Interviewer: The target is the RSE1/DDB1/CPSF1 first beta-propeller domain-containing protein from Dinophyceae.

Target sequence: MSFGVFQQLAPSAVVDCSTFASFTSPDASNLVLCRGDRLEVYHLLQKQNRLRLAFATNLAGRVEALATIRPRPGAPENLVILFRRASYLVVVRYEQALGSIQTCGQHLLISSAVS

Starting binder: SNLVEILKSILSLFKLTEVAFKKGAKVETIENIFEILGIFVEASEFFTEEFKEIVKEKIKELEKLIESNPDTEEVKKIKELFEKLKKELEKVLN

Structure prediction before any mutation:
Amino acid sequence: MSFGVFQQLAPSAVVDCSTFASFTSPDASNLVLCRGDRLEVYHLLQKQNRLRLAFATNLAGRVEALATIRPRPGAPENLVILFRRASYLVVVRYEQALGSIQTCGQHLLISSAVS
Amino acid sequence: SNLVEILKSILSLFKLTEVAFKKGAKVETIENIFEILGIFVEASEFFTEEFKEIVKEKIKELEKLIESNPDTEEVKKIKELFEKLKKELEKVLN
């Protein structure tokens, strides 16, 4: 008889915050989840009632809240991430070359919708 | 449709500000959210009267939230930042 010592330190199963966004492309239907210090982005396959992971990455800390902004017409939405302990903010976009997020500066967030 | 997306972005940022303030975010964090909000300010000039009234109501809601809190040094600084933002928005929304 063999006992495997199974010590599962369960990561937080609690979703700290979530949002829907067109993040990976302008037309995407994404579910964005934050659990602990992880960001997980899924494709919503609505006709199949399924989620397919697009990517996951570690963040600088635990997330308090998410906002979405669309920097210009036809662009993917960006995420505005509010972190807990550091009480600071980052803006991220999807970068296809990385298959993950990239931090953006504010001047890259918008074109005039009316000019 | 582009104005609807701009309105959605503005409303999302007002909600984020509310959460940040209630959770005791640093003044710098609130200032950063307001700087992002300011990017959308000029586009709000072209809103319909209905969209303008929606934004005006959010301004009033945030003002009430800030004023309902003790006047600590951090809250005083946030009030100053909010008054600057409010003046800019009201110029465009009127």
């Amino acid at each position: 008889m063999s006992f495997g010592v199974f010590q599962q330190l369960a990561p937080s199963a609690v979703v700290d915050c979530s949002t829907f966004a067109s993040f990976t492309s302008p037309d995407a239907s994404n579910l964005v989840l934050c659990r602990g210090d992880r960001l997980e982005v899924y494709h919503l396959l609505q006709k199949q009632n399924r989620l397919r992971l697009a990517f996951a990455t570690n963040l600088a800390g635990r997330v308090e809240a998410l906002a979405t902004i669309r920097p210009r017409p036809g662009a993917p939405e960006n995420l505005v991430i509010l972190f807990r302990r550091a009480s600071y903010l980052v803006v991220v976009r999807y970068e296809q070359a990385l298959g993950s997020i990239q931090t953006c500066g504010q001047h890259l967030l918008i074109s005039s919708a009316v000019s | 449709s582009n104005l609807v997306e701009i309105l959605k972005s503005i409303l999302s940022l007002f909600k984020l500000t509310e959460v940040a303030f209630k959770k005791g975010a640093k003044v710098e964090t609130i200032e950063n959210i307001f700087e992002i909000l300011g990017i959308f300010v000029e586009a709000s000039e072209f809103f319909t009267e209905e969209f303008k009234e929606i934004v005006k109501e959010k301004i009033k809601e945030l003002e009430k939230l800030i004023e309902s809190n003790p006047d600590t040094e951090e809250v005083k600084k946030i009030k100053e930042l909010f008054e600057k933002l409010k003046k800019e928005l009201e110029k465009v929304l009127n």

Designer: Nothing here is measured in a lab; every structure and effect is a computed prediction.

Interviewer: The first step changes the binder's Ala20 to Tyr, Lys23 to His and Ile39 to Leu. On the target, Ala20 grazes Leu82, Lys23 forms a salt bridge with Glu64, and Ile39 rests against Ile110. Is binding predicted to strengthen or weaken?

Designer: To weaken greatly, with no reliable placement of the binder. Losing the charge pair or crowding target Leu82 could be responsible, but the swaps can't be separated. The starting design remains our reference, the best so far.

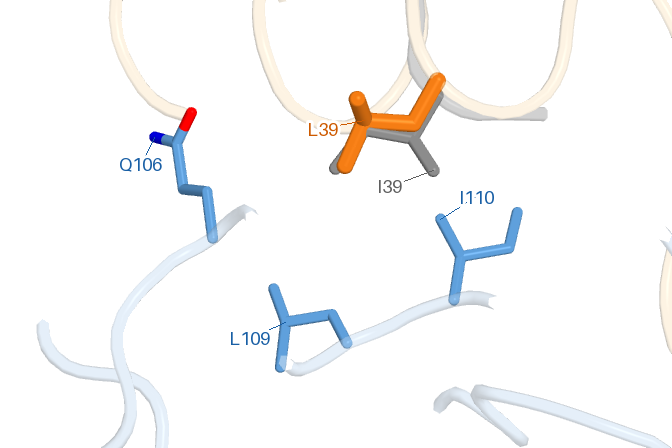
Binder Ile39 to Leu, overlaid on the earlier pose near target Gln106, Leu109 and Ile110, with the old side chain gray, the new orange and target residues blue. Each close-up shows one of several predicted models, with close polar atoms joined by dashes; the discussion ignores those that don't recur across predictions.

Interviewer: Next come Thr29 to Asn and Phe46 to Leu. Thr29, in helix 2, hydrogen-bonds to the backbone of target Ser87; loop residue Phe46 has no lasting target contact. How does complex formation respond?

Designer: It is predicted to be disfavoured, and the pose is uncertain. Asparagine may not reproduce the geometry of threonine's hydrogen bond. Neither swap is kept.

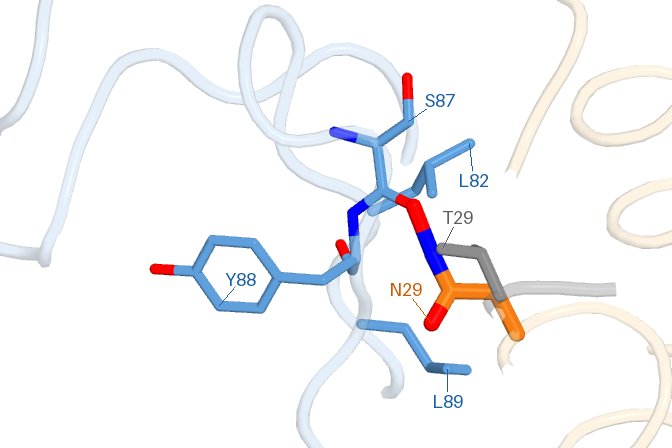
Binder Thr29 to Asn beside target Ser87, Tyr88 and Leu89.

Interviewer: Take Asn32 to Glu, Lys64 to Glu and Leu85 to Phe. Only Asn32 reaches the target, brushing its Leu89. The effect on binding?

Designer: Positive, as modelled, so all three enter the reference. Glu32 still only brushes target Leu89, and the others, in helices 3 and 4, gain no partner. The contacts don't explain the improvement.

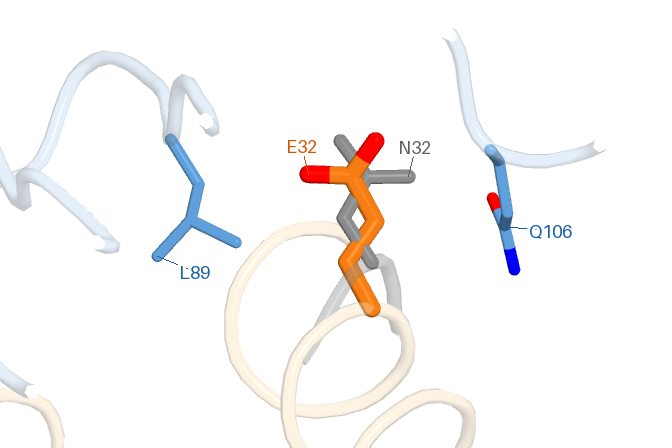
Binder Asn32 to Glu near target Leu89 and Gln106.

Interviewer: Now that Glu32 goes to Val, along with Phe40 to Leu. Phe40, in helix 2, lies against target Ile69 and Arg70. Stronger or weaker?

Designer: Predicted binding is much weaker, with no dependable pose, and both are dropped. Leucine may cover less of that patch than a broad aromatic ring, though Val32 could contribute.

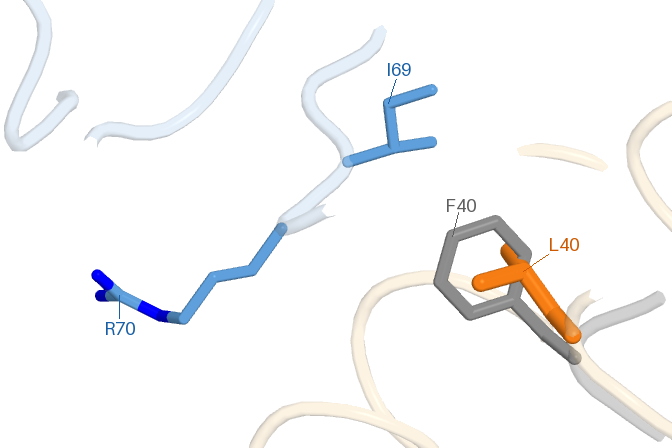
Binder Phe40 to Leu beside target Ile69 and Arg70.

Interviewer: In helix 1, consider Glu5 to Lys and Ser12 to Arg. Glu5 forms a salt bridge with target Arg70, and Ser12 hydrogen-bonds to the backbone of target Thr68. What is predicted for the complex?

Designer: It is strongly disfavoured, with no clear arrangement, so the reference stands. Lysine would face another positive charge, and arginine is probably too long to replace serine's close hydrogen bond.

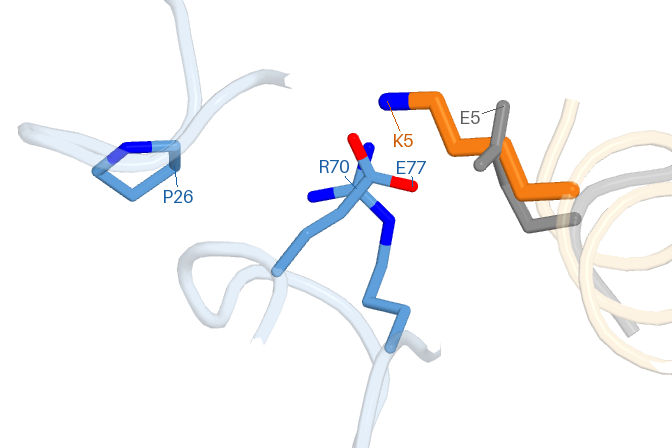
Binder Glu5 to Lys, overlaid on the earlier pose near target Arg70 and Glu77.

Interviewer: What's the effect of Lys26 to Glu with Glu32 to Gly? Lys26, in a loop, leans on target Ser87, while Glu32 skims target Leu89.

Designer: Negative for predicted binding, so neither stays. Glu26 only grazes target Ala86 and Ser87, and Gly32 keeps a faint contact with target Leu89. Looser loop packing or glycine's tendency to destabilize helices could explain it.

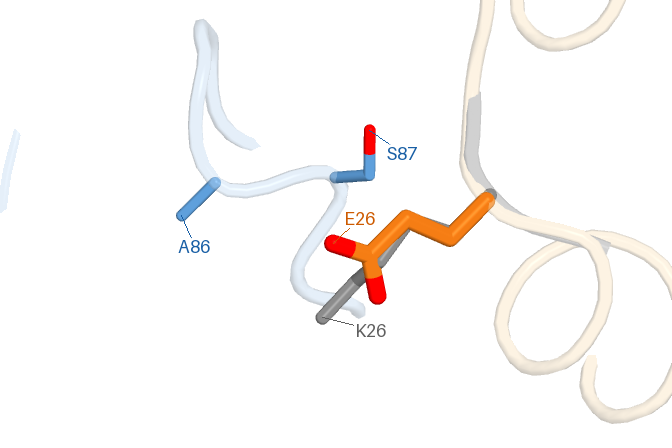
Binder Lys26 to Glu near target Ala86 and Ser87.

Interviewer: Leu13, in helix 1, sits against target Ile69, and Lys26 against target Ser87. Do Leu13 to Phe and Lys26 to His strengthen or weaken binding?

Designer: They are predicted to weaken it sharply and are discarded. Without a trustworthy pose, I can only suggest that a rigid ring fits poorly in leucine's space.

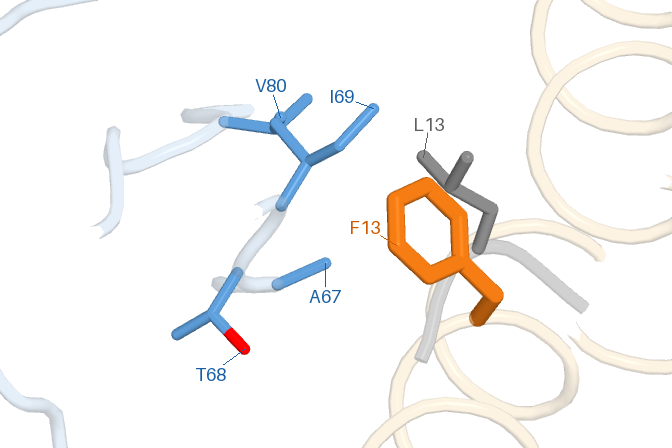
Binder Leu13 to Phe among target Ala67, Ile69 and Val80.

Interviewer: Predict the outcome of Ser9 to His and Ile36 to Trp. Ser9 contacts target Ile69 and hydrogen-bonds to the backbone of target Arg70; Ile36, in helix 2, meets target Leu109.

Designer: Complex formation is predicted to be heavily disfavoured, and the binder finds no settled position. Both swaps add bulk where the surfaces already meet, which may force them apart. The reference holds.

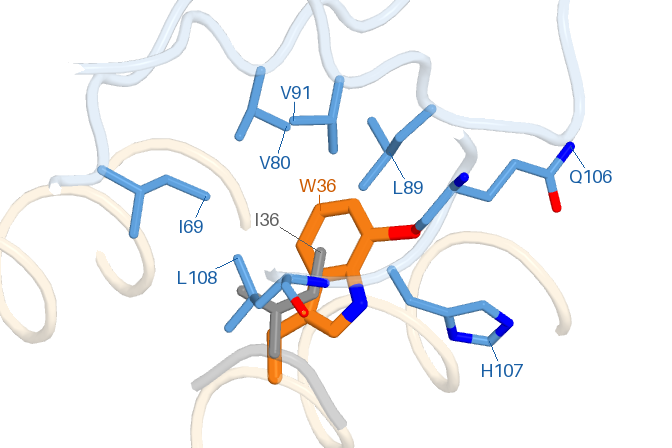
Binder Ile36 to Trp among target Val80, Leu89, Val91 and Gln106.

Interviewer: Then Ala25 to Ser and Ala43 to Asn. Ala25, in a loop, lightly touches target Ala86; Ala43, in helix 2, has no regular partner. In a word?

Designer: Positive, by prediction, and both are carried forward. Ser25 grazes target Leu82 and Ser87, and Asn43 grazes target Ala113, while Lys23 loses its salt bridge to target Glu64. Such faint contacts hardly explain the gain, but that bridge looks dispensable.

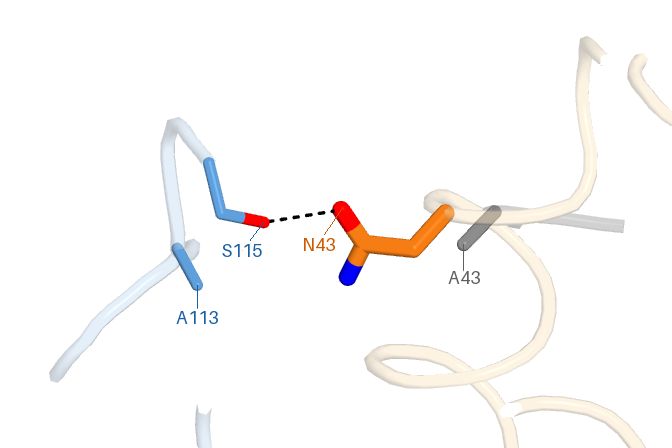
Binder Ala43 to Asn near target Ala113 and Ser115.

Interviewer: How about Leu13 to Tyr, Glu32 to Ala and Ile33 to Val? Leu13 meets target Ile69; Ile33 presses on target Leu89, which Glu32 just reaches. Stronger or weaker?

Designer: Far weaker in the prediction, with no reliable pose, so none is kept. Tyrosine may bury a hydroxyl among nonpolar groups, and the shorter valine may leave a gap.

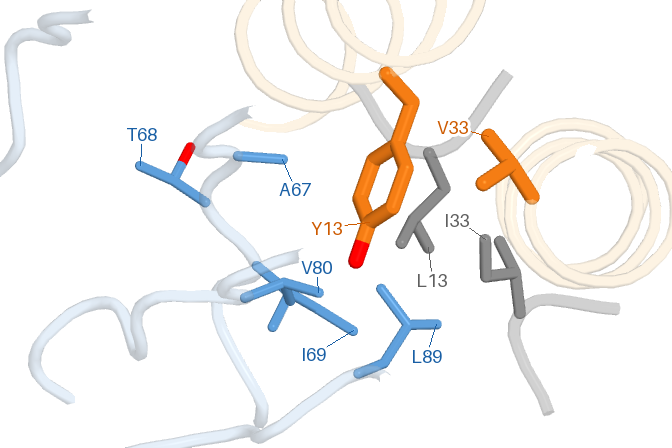
Binder Leu13 to Tyr and Ile33 to Val near target Ile69, Val80 and Leu89.

Interviewer: This step pairs Lys8 to Ala with Phe40 to Leu. Lys8, in helix 1, has no persistent target contact, while Phe40 covers target Ile69 and Arg70. What happens to complex formation?

Designer: It is predicted to be strongly disfavoured, and the reference stays. Ala8 makes no steady contact, and Leu40 only skims the ring's former partners. Lost packing is the likeliest cause, although the swap isn't isolated.

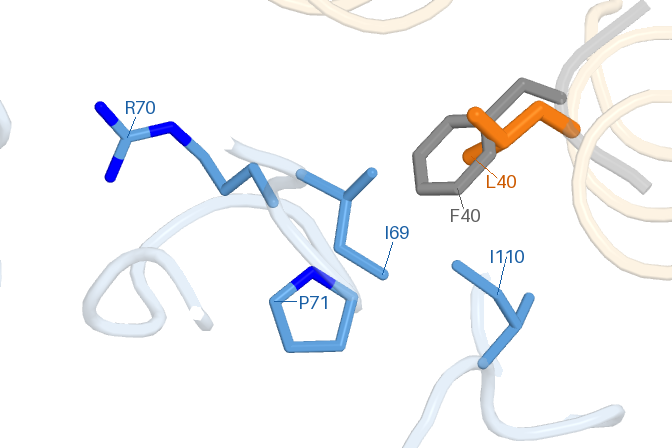
Binder Phe40 to Leu with target Ile69, Arg70, Pro71 and Ile110.

Interviewer: What's the effect of Leu13 to Arg, Ala20 to Lys and Lys23 to Arg? The old residues touch target Ile69, Leu82 (lightly) and Glu64, respectively.

Designer: Very negative, as computed, with no credible placement. The first two swaps put charges beside hydrophobic side chains, where shedding water is probably costly. All three are dropped.

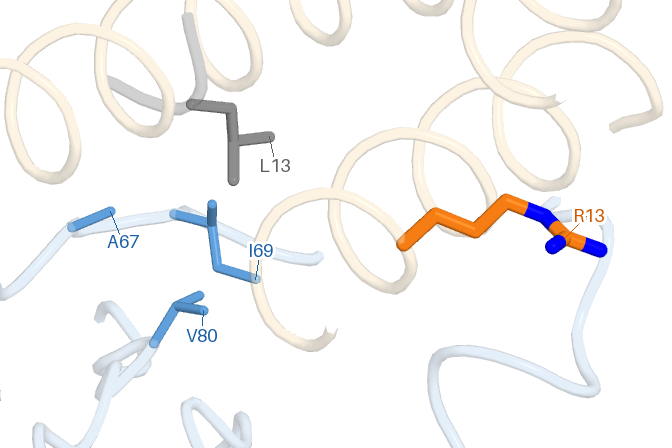
Binder Leu13 to Arg, overlaid on the earlier pose near target Ala67, Ile69 and Val80.

Interviewer: Now Ile6 to Leu in helix 1 and Phe46 to Asp in a loop. Neither old residue consistently touches the target. Does binding strengthen or weaken?

Designer: It is predicted to strengthen, and both join the reference. Neither new residue gains a partner, though Glu32 now settles against target Leu89. The benefit may be indirect, perhaps through how the binder's helices sit together.

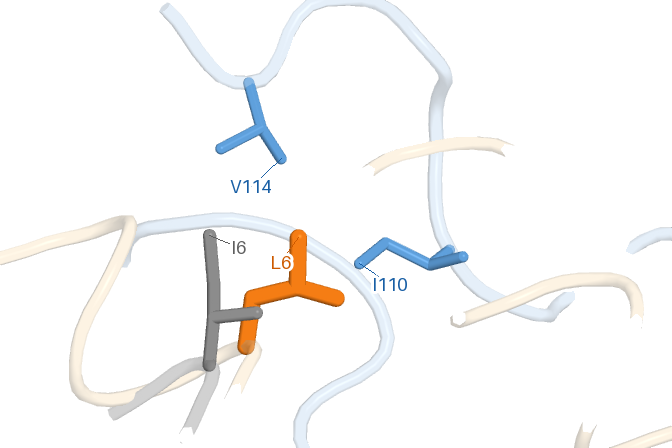
Binder Ile6 to Leu with target Ile110 and Val114.

Interviewer: Predict the outcome of Leu13 to Met and Glu32 to Tyr, whose current partners are target Ile69 and Leu89, respectively.

Designer: The complex is predicted to be disfavoured, so neither stays. Met13 reaches target Ile69 and Val80, and Tyr32 lies against target Leu89. Lys23 regains its salt bridge, while Thr29 loses its packing against target Ser87. Perhaps the binder shifts, trading one fit for another.

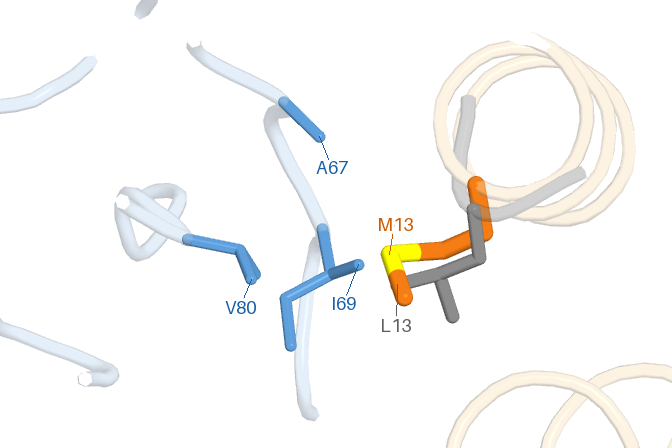
Binder Leu13 to Met among target Ala67, Ile69 and Val80.

Interviewer: Next are Leu3 to Asn and Val4 to Glu in helix 1, plus the binder's own Leu89 to Ala in helix 4. None has a stable target contact. In a word?

Designer: Positive for predicted binding, making this the reference. The new residues also stay off the interface, and Glu32 eases away from target Leu89. Polar residues may suit the start of the helix, but the contacts offer no explanation.

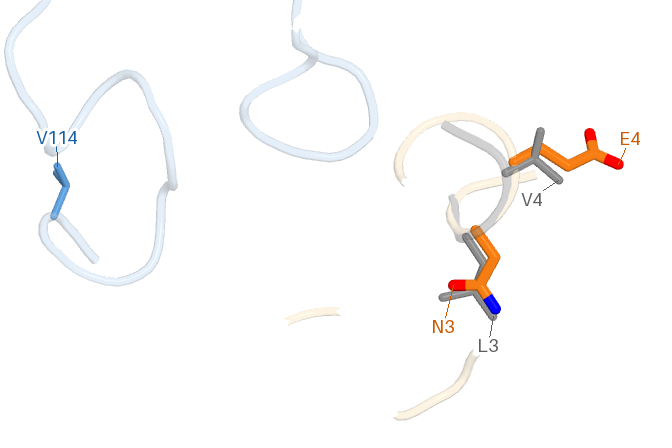
Binder Leu3 to Asn and Val4 to Glu with target Val114.

Interviewer: Consider Ile36 to Trp and Asn43 to Trp. Ile36 rests on target Leu109, and Asn43 now has no steady partner. Stronger or weaker?

Designer: Much weaker, as modelled, so both are rejected. Trp36 contacts target Val80, Leu89, Val91, Gln106 and Ile110, and Trp43 also meets that Ile110. Among other changes, Thr29 shifts its packing from target Ser87 and Tyr88 to target Leu89. The large rings may displace helix 2, so touching more need not mean fitting better.

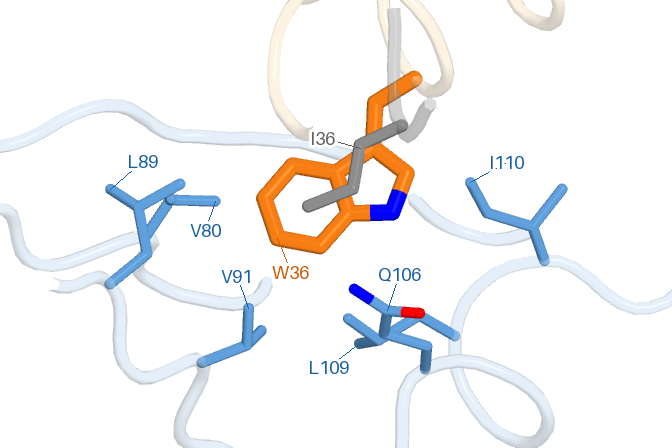
Binder Ile36 to Trp among target Val80, Leu89, Val91, Leu109 and Ile110.

Interviewer: What do Ser12 to Tyr and Glu32 to Val do to complex formation? Ser12 bonds to the backbone of target Thr68, and Glu32 brushes target Leu89.

Designer: It is predicted to be greatly disfavoured, with no definite pose, and the reference is unchanged. Tyrosine probably can't put its hydroxyl where serine does, and valine is a poorer helix former than glutamate.

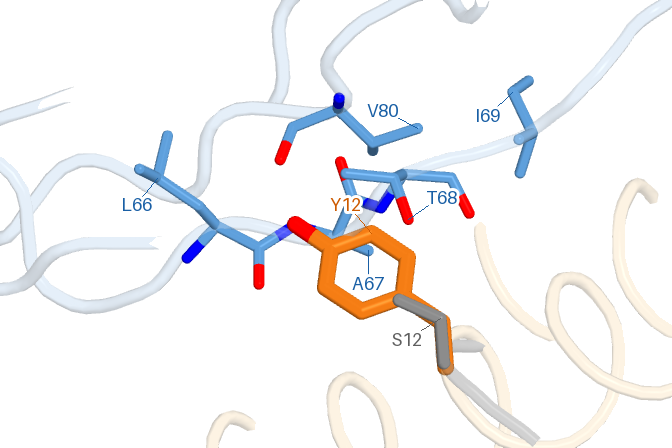
Binder Ser12 to Tyr, overlaid on the earlier pose near target Ala67, Thr68 and Ile69.

Interviewer: Take Lys26 to Pro, Ile39 to Leu and Phe40 to Leu. Lys26 now grazes target Ala86 and Ser87, Ile39 meets target Ile110, and Phe40 covers target Ile69 and Arg70. The effect?

Designer: Strongly negative in the prediction, so none is kept. Pro26 nestles against target Ser87 and Lys23's salt bridge returns, but Leu39 scarcely reaches target Ile110 and Leu40 loses steady contact altogether. Weaker packing along helix 2 plausibly outweighs the gains.

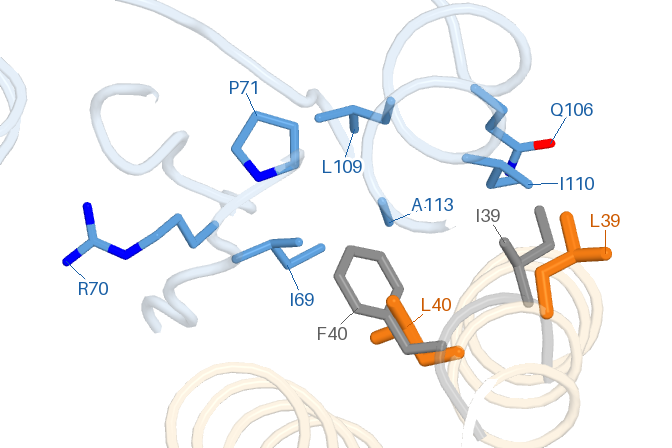
Binder Phe40 to Leu and Ile39 to Leu near target Ile69, Arg70 and Ile110.

Interviewer: Do Glu5 to Leu, Ile36 to Lys and Leu62 to Gln strengthen or weaken binding? Glu5 pairs with target Arg70, Ile36 contacts target Leu109, and Leu62, in helix 3, is off the interface.

Designer: They are predicted to weaken it severely, leaving the pose unresolved, and are dropped. Removing a salt bridge and putting a charge into a hydrophobic contact could each hurt.

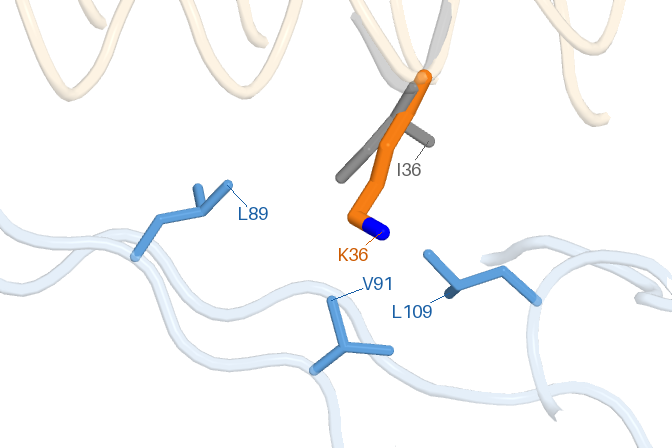
Binder Ile36 to Lys, overlaid on the earlier pose near target Leu89, Val91 and Leu109.

Interviewer: Where does that leave the design?

Designer: The current reference is the overall best: SNNEELLKSILSLFKLTEVAFKKGSKVETIEEIFEILGIFVENSEDFTEEFKEIVKEKIKELEELIESNPDTEEVKKIKELFEKFKKEAEKVLN

It carries Leu3 to Asn, Val4 to Glu, Ile6 to Leu, Ala25 to Ser, Asn32 to Glu, Ala43 to Asn, Phe46 to Asp, Lys64 to Glu, Leu85 to Phe and Leu89 to Ala. Its predicted binding is far better than the starting design's, and its interface is modelled with confidence.

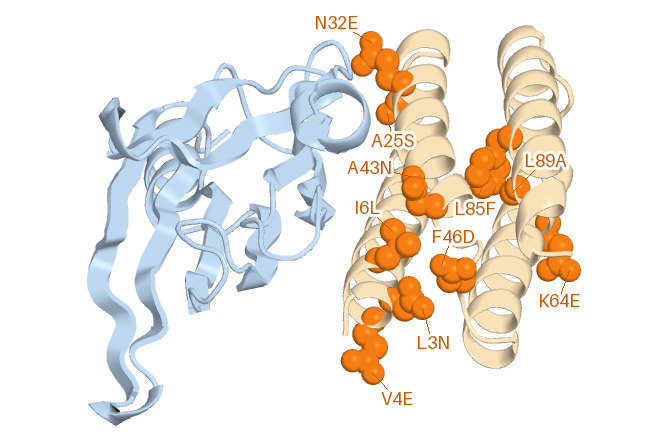
The final complex, with the target pale blue, the binder pale orange and side chains that differ from the start as orange spheres.

Interviewer: So what does this target want from a binder?

Designer: The predictions favour a closely fitted hydrophobic face on helices 1 and 2. In helix 1, Leu13 meets target Ile69, Val19 meets target Ala65, and Leu16 spans target Ala65, Ala67, Val80 and Leu82, though positions 16 and 19 are never varied. In helix 2, isoleucines 33, 36 and 39 meet target Leu89, Leu109 and Ile110, while aromatic Phe40 covers target Ile69 and Arg70.

Around that face, they favour small hydroxyl side chains: Ser9, Ser12 and Thr29 hydrogen-bond to the target backbone at Arg70, Thr68 and Ser87. Acidic Glu5 pairs with target Arg70, and in the final design Lys8 pairs with target Glu77. Lys23's bridge to target Glu64 appears optional.

Because swaps always come in groups, lessons about single positions are inferences. Still, the predictions argue against bulk at 9, 12 or 36, charge at 13 or 36, and replacing Glu5, Leu13 or Phe40. Every gain comes from positions with little or no target contact, so they favour preserving the central contacts and adjusting the residues around them.